The surface this nanobody covers runs from a loop bearing an aspartate, across a helix and the methionine and arginine just beyond it, to a loop containing a cysteine. It mixes charged side chains with nonpolar ones, and it belongs to a DUF6968 domain-containing protein from Massilia.

Target sequence: MEDDISDVISERRLSLATDDGSIASIIVRIGRPLCVAGPEVYRCHFQFLGFDNNKIRYAEGDDSMQALILALTKIASHLYTSAEFRSMRLTLDGQCNLGFPLFVSDHQSTLFPDPIGLLLI

Starting nanobody: QVQLQESGGGLVQPGGSLRLSCIASGRNFSKYNVGWFRQVPGKERTFVSGIDGIDDSAYYVNSVKGRFTISRDRAKNTVYLQMNSLKPEDTAVYYCAAANVLTLKQYWGQGTQVTVSS

Folding the sequences together gives this model.
């Protein structure tokens, strides 16, 4: 039995350059948002197979849509702040843009001077 | 807009040293993540070393640890790869790549040849 998300709805394979010069796969998985105990609390679980000790994480929202959106932003935060990403070892098909939603902060309309910044959502 | 330029490649004997430079024109890339990659003809480009754009933490593949040193001079807008104790298996075209942490745009240099032979 694996510690896995029980109802995976989407996956993405990333590449990690390892210490020995080989390429390992990291699988980003996200599960169906589900209502948990308590009034109107939804959880959306996500996991990085081959990364972060396969730890199952989650986001919570007021409905299934919000939980999903927040899970995607948490995925982006974990990946883009990682040492693996910041050392140029973590890519999607050789690109540093991993394709997860990233809010470019700066309060400014310059937050989205390029639609690609919002495209990640 | 951002153009990266490598320099410092050449022919060197085993055990020798070279210092590669990666400089950006037209933009300050002092806060970019920067990586060095190398490619042997007929093979895919492979990661060698990287430097974190925020705190300059460095990473190396095992085959170059202790021999190569990546560093950044923010005042000169330049990232270096000091290569010591060079071996024939280090022979490759070396590329630098830089990534903007905010926009995730990634830029590549043209490559510089490093040849280690007796």
């Amino acid at each position: 039995m694996e510690d896995d998300i029980s109802d995976v709805i989407s996956e993405r394979r990333l590449s990690l350059a390892t210490d020995d010069g080989s390429i390992a796969s990291i699988i980003v998985r996200i599960g169906r948002p589900l209502c948990v105990a308590g009034p109107e609390v939804y959880r959306c679980h996500f996991q990085f197979l081959g990364f972060d000790n396969n730890k199952i994480r989650y986001a919570e929202g007021d409905d299934s849509m919000q939980a999903l959106i927040l899970a995607l932003t948490k995925i982006a935060s974990h990946l883009y702040t990682s040492a693996e990403f910041r050392s140029m070892r973590l890519t999607l098909d050789g690109q540093c843009n991993l394709g997860f939603p990233l809010f470019v902060s700066d309060h400014q309309s310059t937050l989205f001077p390029d639609p690609i910044g919002l495209l990640l959502i | 807009q951002v153009q990266l330029q490598e320099s410092g490649g050449g022919l060197v004997q085993p055990g020798g040293s070279l210092r590669l430079s990666c400089i950006a024109s037209g933009r300050n890339f002092s806060k970019y993540n920067v990586g060095w990659f190398r490619q042997v003809p007929g093979k895919e480009r492979t990661f060698v070393s990287g430097i974190d754009g925020i705190d300059d933490s460095a990473y190396y593949v095992n085959s170059v640890k202790g021999r190569f040193t990546i560093s950044r001079d923010r005042a000169k807008n330049t990232v270096y790869l000091q290569m010591n104790s060079l071996k024939p298996e280090d022979t490759a075209v070396y590329y630098c790549a830089a990534a903007n942490v905010l926009t995730l745009k990634q830029y590549w240099g043209q490559g510089t040849q490093v040849t280690v032979s007796s």

All structures and binding effects here come from calculation, not experiment. Residues are numbered sequentially along each chain, without an antibody numbering scheme. Each round alters the current lead, initially the starting nanobody, and is compared with it.

What happens when Y59H replaces a tyrosine in the binder's CDR2 loop?

Result: Predicted binding is improved, and H59 is carried forward. The tyrosine hydrogen-bonds to target D19 and rests against S87 and R89. Histidine gives up S87 but hydrogen-bonds to both D19 and R89, perhaps because its compact ring can both donate and accept. Binder N62 and K65 gain a hydrogen bond and a salt bridge, respectively, to D19. Meanwhile, binder F47 leaves target M88, and binder D52 loses its salt bridge to R86.

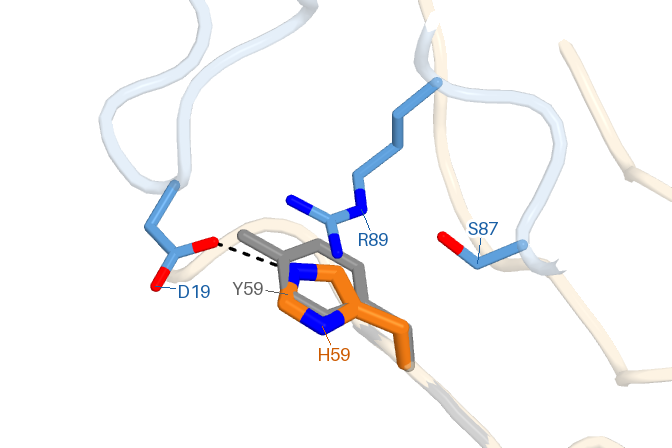
Y59H beside target D19, S87 and R89, with the old binder laid onto the new pose, the old side chain gray, the new one orange and target residues blue. These views use one predicted model apiece and draw its polar contacts as dashes; some don't hold up in repeat predictions, and the text doesn't count them.

How does the binder fare with N28D and Y32F, both in CDR1?

Result: The pair scores above the current lead, and both swaps stay. One adds a negative charge and the other removes a hydroxyl. Neither position touches the target consistently before or after, so contacts do not explain the gain, and neither swap can be credited alone.

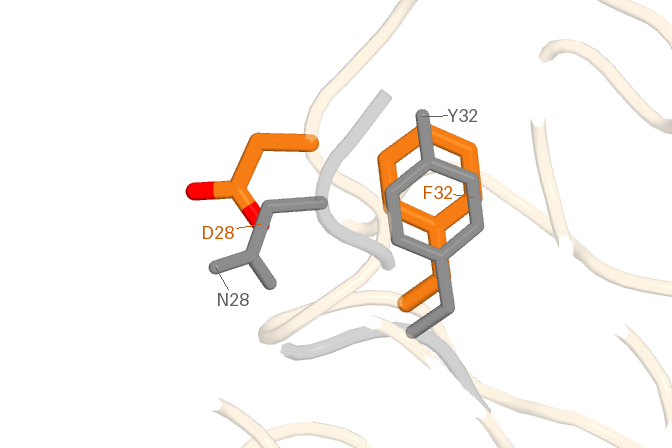
N28D and Y32F, with no target residue close enough to draw.

What follows from V101M and Q106I in CDR3?

Result: The calculation disfavors them, and the lead stands. Methionine reaches target F85, where valine had no steady partner. Isoleucine lies against target M88 and C96 but cannot keep glutamine's hydrogen bond to the C96 backbone. That bond may be worth more than the added nonpolar contact.

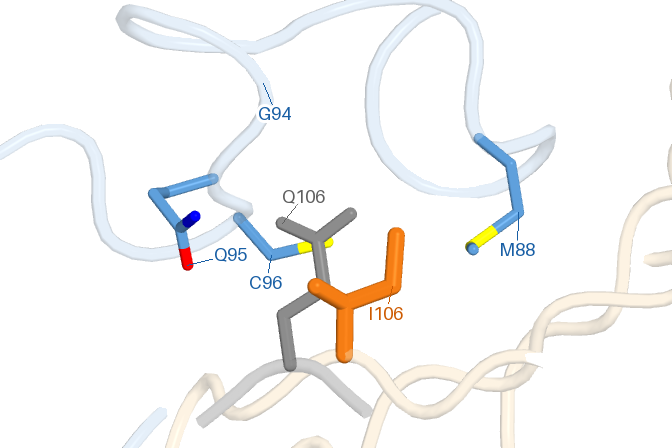
Q106I near target M88, G94, Q95 and C96.

How do H59N in CDR2 and K105L in CDR3 compare with the current lead?

Result: They score far below it and are dropped. Asparagine touches target S87 but loses histidine's hydrogen bond to D19 and its contact with R89. Position 105 has no steady partner with either side chain, and binder F37 gains contact with target M88. Suspicion falls on position 59, though this pair cannot settle the matter.

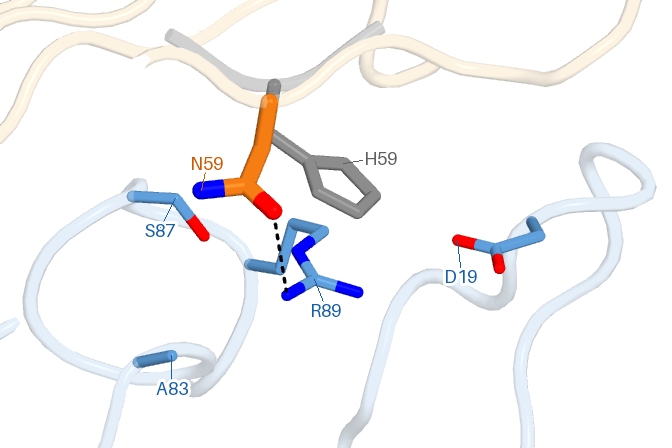
H59N with target D19, A83, S87 and R89.

What is the effect of V34L in CDR1 together with L104T in CDR3?

Result: Predicted binding is sharply reduced, and neither is kept. Binder V34 only grazes target M88, whereas L104 nestles among Y80, F85, N97 and L102. A smaller, polar threonine plausibly suits that largely nonpolar patch poorly. The variant cannot be placed reliably on the target, however, and V34L may share the blame.

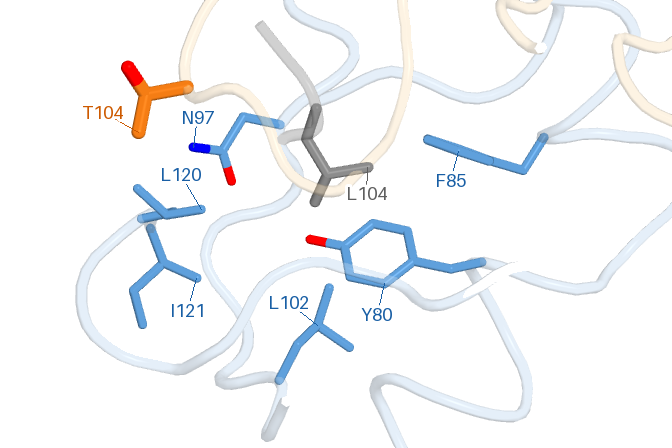
L104T, laid onto the earlier design's pose, with target Y80, F85, N97, L102, L120 and I121.

What about I51K in CDR2 with A97W in CDR3?

Result: This combination is predicted to be very harmful and is set aside. The original isoleucine and alanine make only marginal contact with target R86 and M88, respectively. No dependable pose emerges for the variant. A new charge or a bulky ring might disturb the binder's own packing.

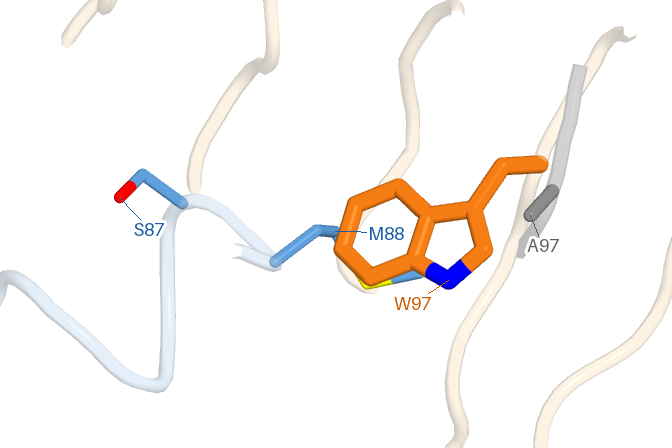
A97W, laid onto the earlier design's pose, near target S87 and M88.

Where do I54D in CDR2 and T103L in CDR3 leave the design?

Result: Predicted binding is essentially unchanged, so the lead stays. Aspartate turns a faint contact with target R86 into a salt bridge, while position 103 loses its slight touch on target I116 and L120. Binder V101 gains target Y80 and F85 as L104 loses F85. These changes may cancel, or each may matter little.

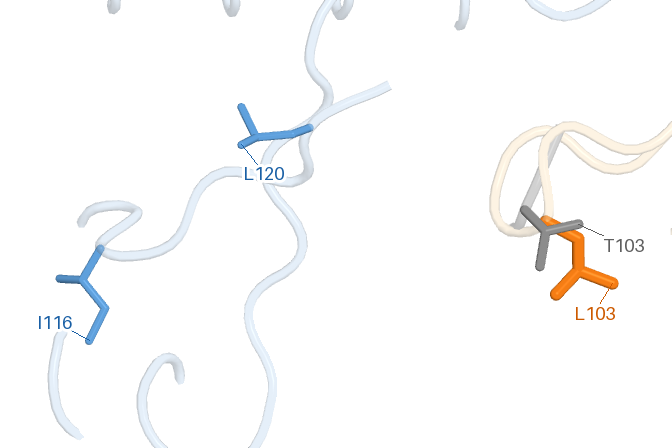
T103L near target I116 and L120.

How does the calculation respond to A99K in CDR3?

Result: It strongly disfavors the swap, and alanine stays. Alanine's methyl group sits against target M88 and C96, and with lysine the complex has no trustworthy pose. A long, charged side chain probably does not fit between these sulfur-containing neighbors.

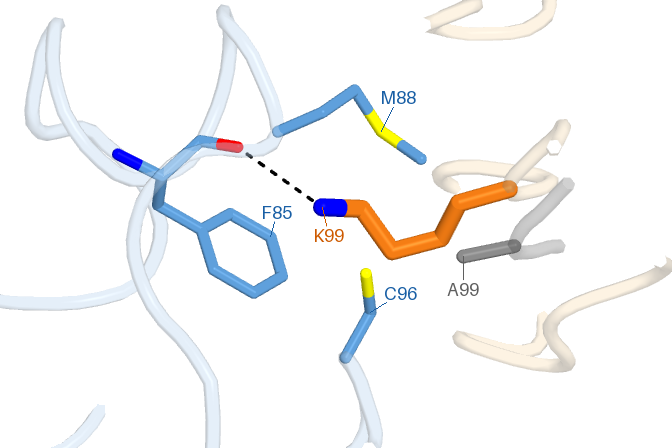
A99K beside target F85, M88 and C96.

What does G35I do at the end of CDR1?

Result: The variant scores far below the current lead and is discarded. Glycine only brushes target M88, and the isoleucine version cannot be positioned with confidence. Having no side chain here may be what leaves room for the methionine.

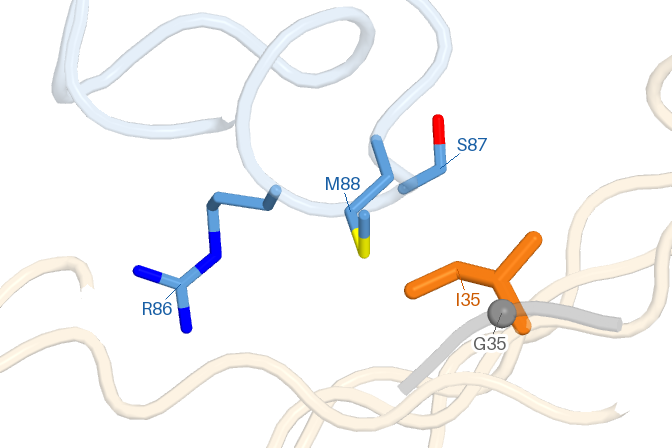
G35I with target R86, S87 and M88.

How does G50T in CDR2 turn out?

Result: Predicted binding is greatly reduced, so glycine remains. Glycine scarcely meets target S87, while threonine hydrogen-bonds to its backbone and presses on S87 and M88. Binder N33, F37 and H59 also gain interactions. Yet binder N33 and D52 stop packing against target R86, and A99 leaves M88. The added bulk seems to displace contacts that matter more than the new ones.

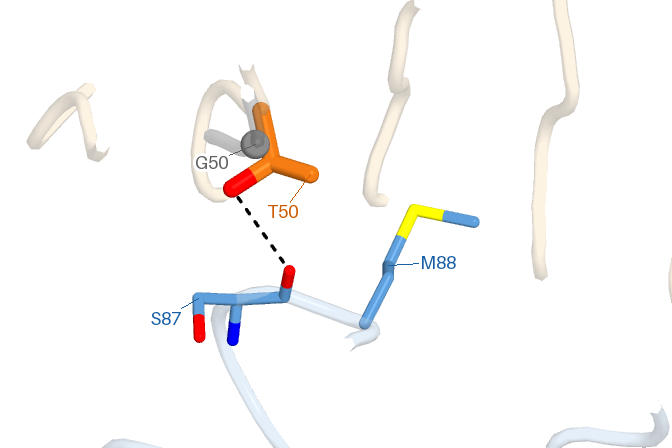
G50T next to target S87 and M88.

What comes of combining G50H in CDR2 with L104V in CDR3?

Result: The pair is heavily disfavored by the calculation and is not adopted. Histidine puts a ring where glycine lay close to target S87, and valine shortens the side chain that reached target Y80, F85, N97 and L102. Either could be responsible, and there is no reliable pose to distinguish them.

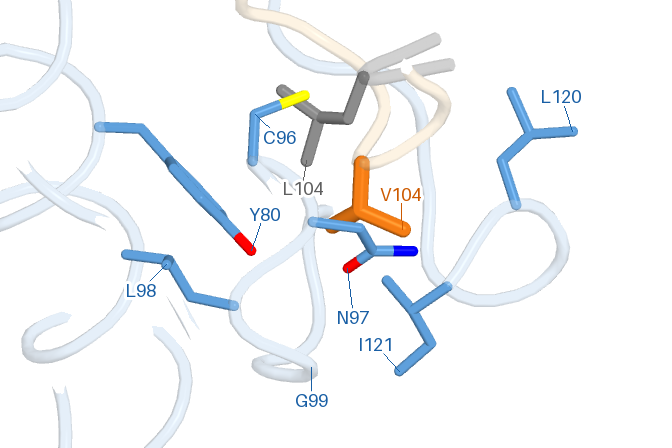
L104V, laid onto the earlier design's pose, with target Y80, C96, N97, L98, G99, L120 and I121.

What difference does A98S make in CDR3?

Result: It is predicted to be harmless but brings no clear gain, so it is not carried forward. Alanine and serine both just skim target M88, and binder F37 picks up contact with that methionine. There appears to be room for a small hydroxyl.

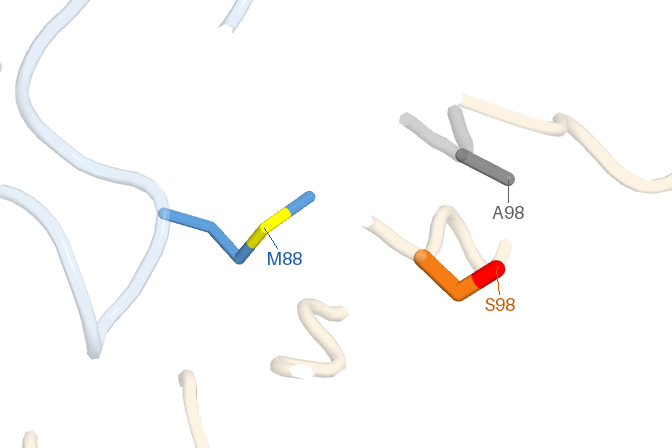
A98S near target M88.

What does H59N do on its own?

Result: It scores far below the current lead, which keeps histidine. Asparagine touches target S87 and now hydrogen-bonds to R89, but again misses D19. This swap therefore causes a large predicted loss without K105L. Tyrosine and histidine both reach D19, suggesting that this bond is important.

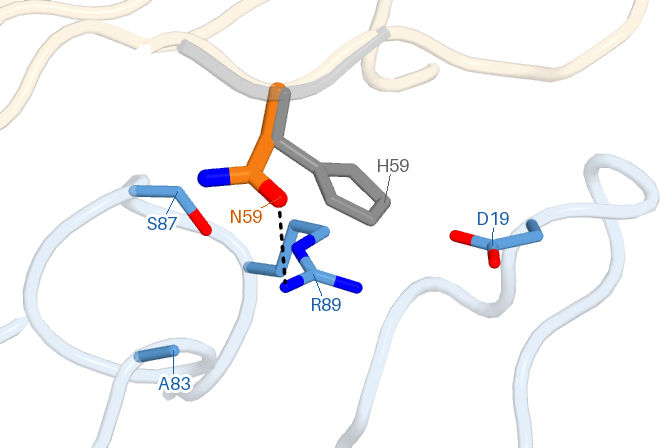
H59N alone, with target D19, A83, S87 and R89.

How does D52Q in CDR2 affect the design?

Result: The swap is predicted to be very harmful, and aspartate is retained. Both side chains lie against target R86, so the contacts alone do not account for the drop. Glutamine is longer and neutral, and probably complements the positive arginine less well.

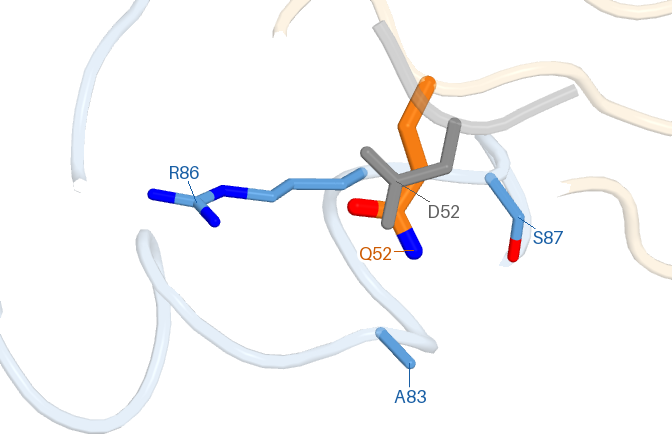
D52Q with target A83, R86 and S87.

What happens with N100D in CDR3?

Result: The calculation favors it, and D100 joins the current lead. Neither asparagine nor aspartate has a steady target partner. Binder F37 gains contact with target M88, but that also occurs in variants that score no better. An effect on loop shape or longer-range charge interactions is possible.

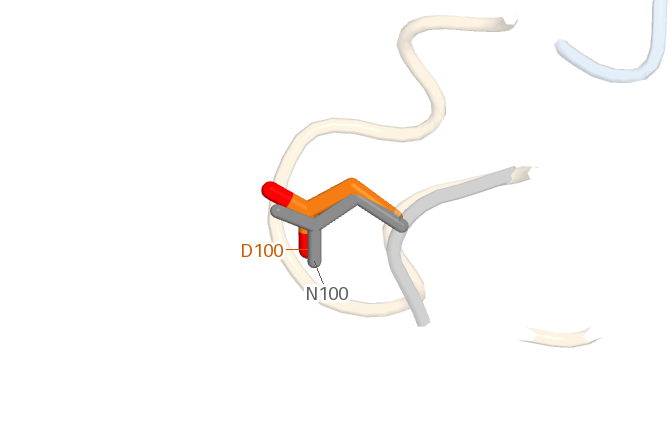
N100D, with no target residue near enough to show.

How do K105M and Q106F perform in CDR3?

Result: Predicted binding is reduced, and both are left behind. Position 105 only grazes target C96 either way. Phenylalanine spreads over target M88, Q95 and C96 but loses glutamine's hydrogen bond to the C96 backbone. This echoes Q106I, although both swaps at 106 come with a partner.

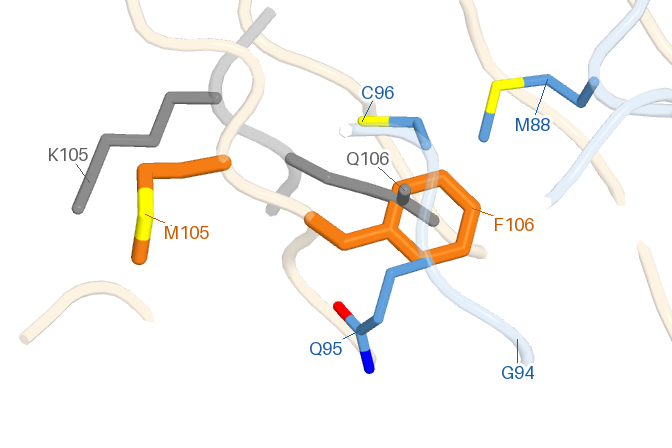
Q106F and K105M near target M88, G94, Q95 and C96.

What is the outcome of G50N in CDR2?

Result: It falls far below the current lead in score, and glycine stays. Asparagine makes fuller contact with target S87, and binder N33 gains a hydrogen bond to the R86 backbone. However, binder N33, F47 and D52 lose their packing against target M88, A17 and R86, respectively. As with threonine, filling this space appears to unsettle the neighbors.

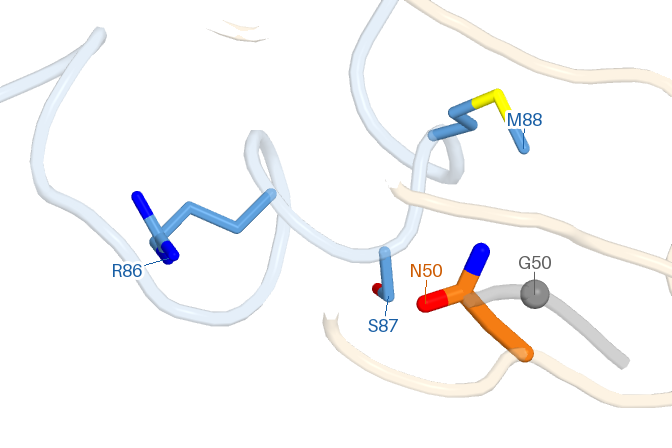
G50N beside target R86, S87 and M88.

How does V101P in CDR3 compare?

Result: Predicted binding is about the same, and valine is kept. Valine makes a glancing contact with target L102, while proline has no steady partner. The loop seems to accept proline's backbone constraint here.

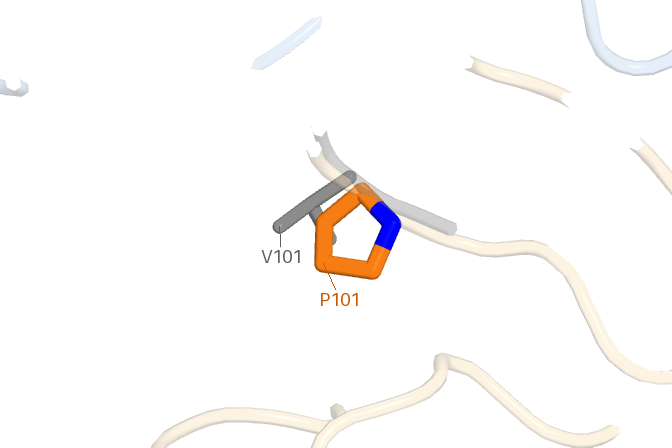
V101P, with no target residue within drawing range.

What does V34P do in CDR1?

Result: It is predicted to be very harmful, and the lead is unchanged. Valine hardly touches target M88, yet the proline variant has no convincing pose. Proline removes a backbone hydrogen-bond donor and may distort the structure supporting binder N33 and G35.

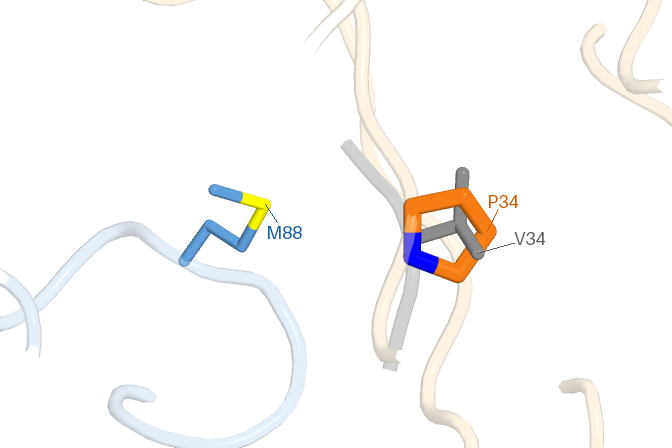
V34P near target M88.

The best design carries Y59H, N28D, Y32F and N100D. It scores far above the starting nanobody, and its predicted interface is moderately confident. In that model, binder D52 again forms a salt bridge with target R86.

Final nanobody: QVQLQESGGGLVQPGGSLRLSCIASGRDFSKFNVGWFRQVPGKERTFVSGIDGIDDSAHYVNSVKGRFTISRDRAKNTVYLQMNSLKPEDTAVYYCAAADVLTLKQYWGQGTQVTVSS

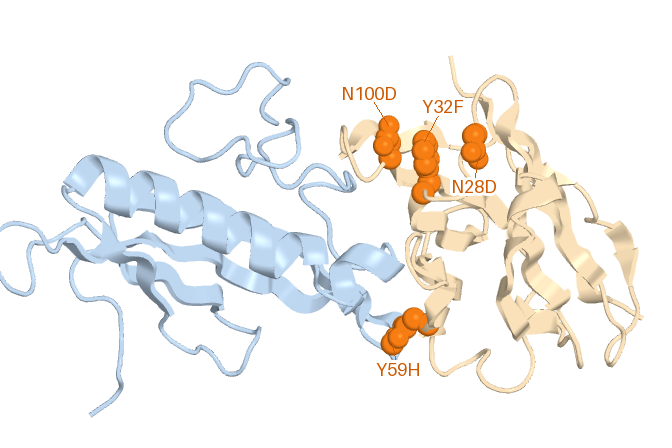
The final complex, with the target pale blue, the binder pale orange and side chains that differ from the start shown as orange spheres.

For this target, the predictions favor polar partners for its charged residues. Binder H59 hydrogen-bonds to target D19 and R89, while framework residues N62 and K65 add hydrogen bonds and a salt bridge to D19. Target R86 is better served by aspartate than glutamine at binder position 52.

The nonpolar surface appears to need a close fit. Binder N33, F37 and a small A99 surround target M88, and F47 rests on A17 and R89. Leucine at binder 104 covers the patch around target Y80 and F85, and glutamine at 106 bonds to the C96 backbone, though the evidence for both comes from paired swaps. Away from direct contact, the predictions favor binder D100 and the D28/F32 pair, for reasons that remain unclear.

In the binder, the calculations argue against enlarging G35 or G50, and against lysine at 99, asparagine at 59 and proline at 34. Positions 98 and 101 tolerate serine and proline without benefit. Extra contacts are no guarantee of better predicted binding when they displace those already in place.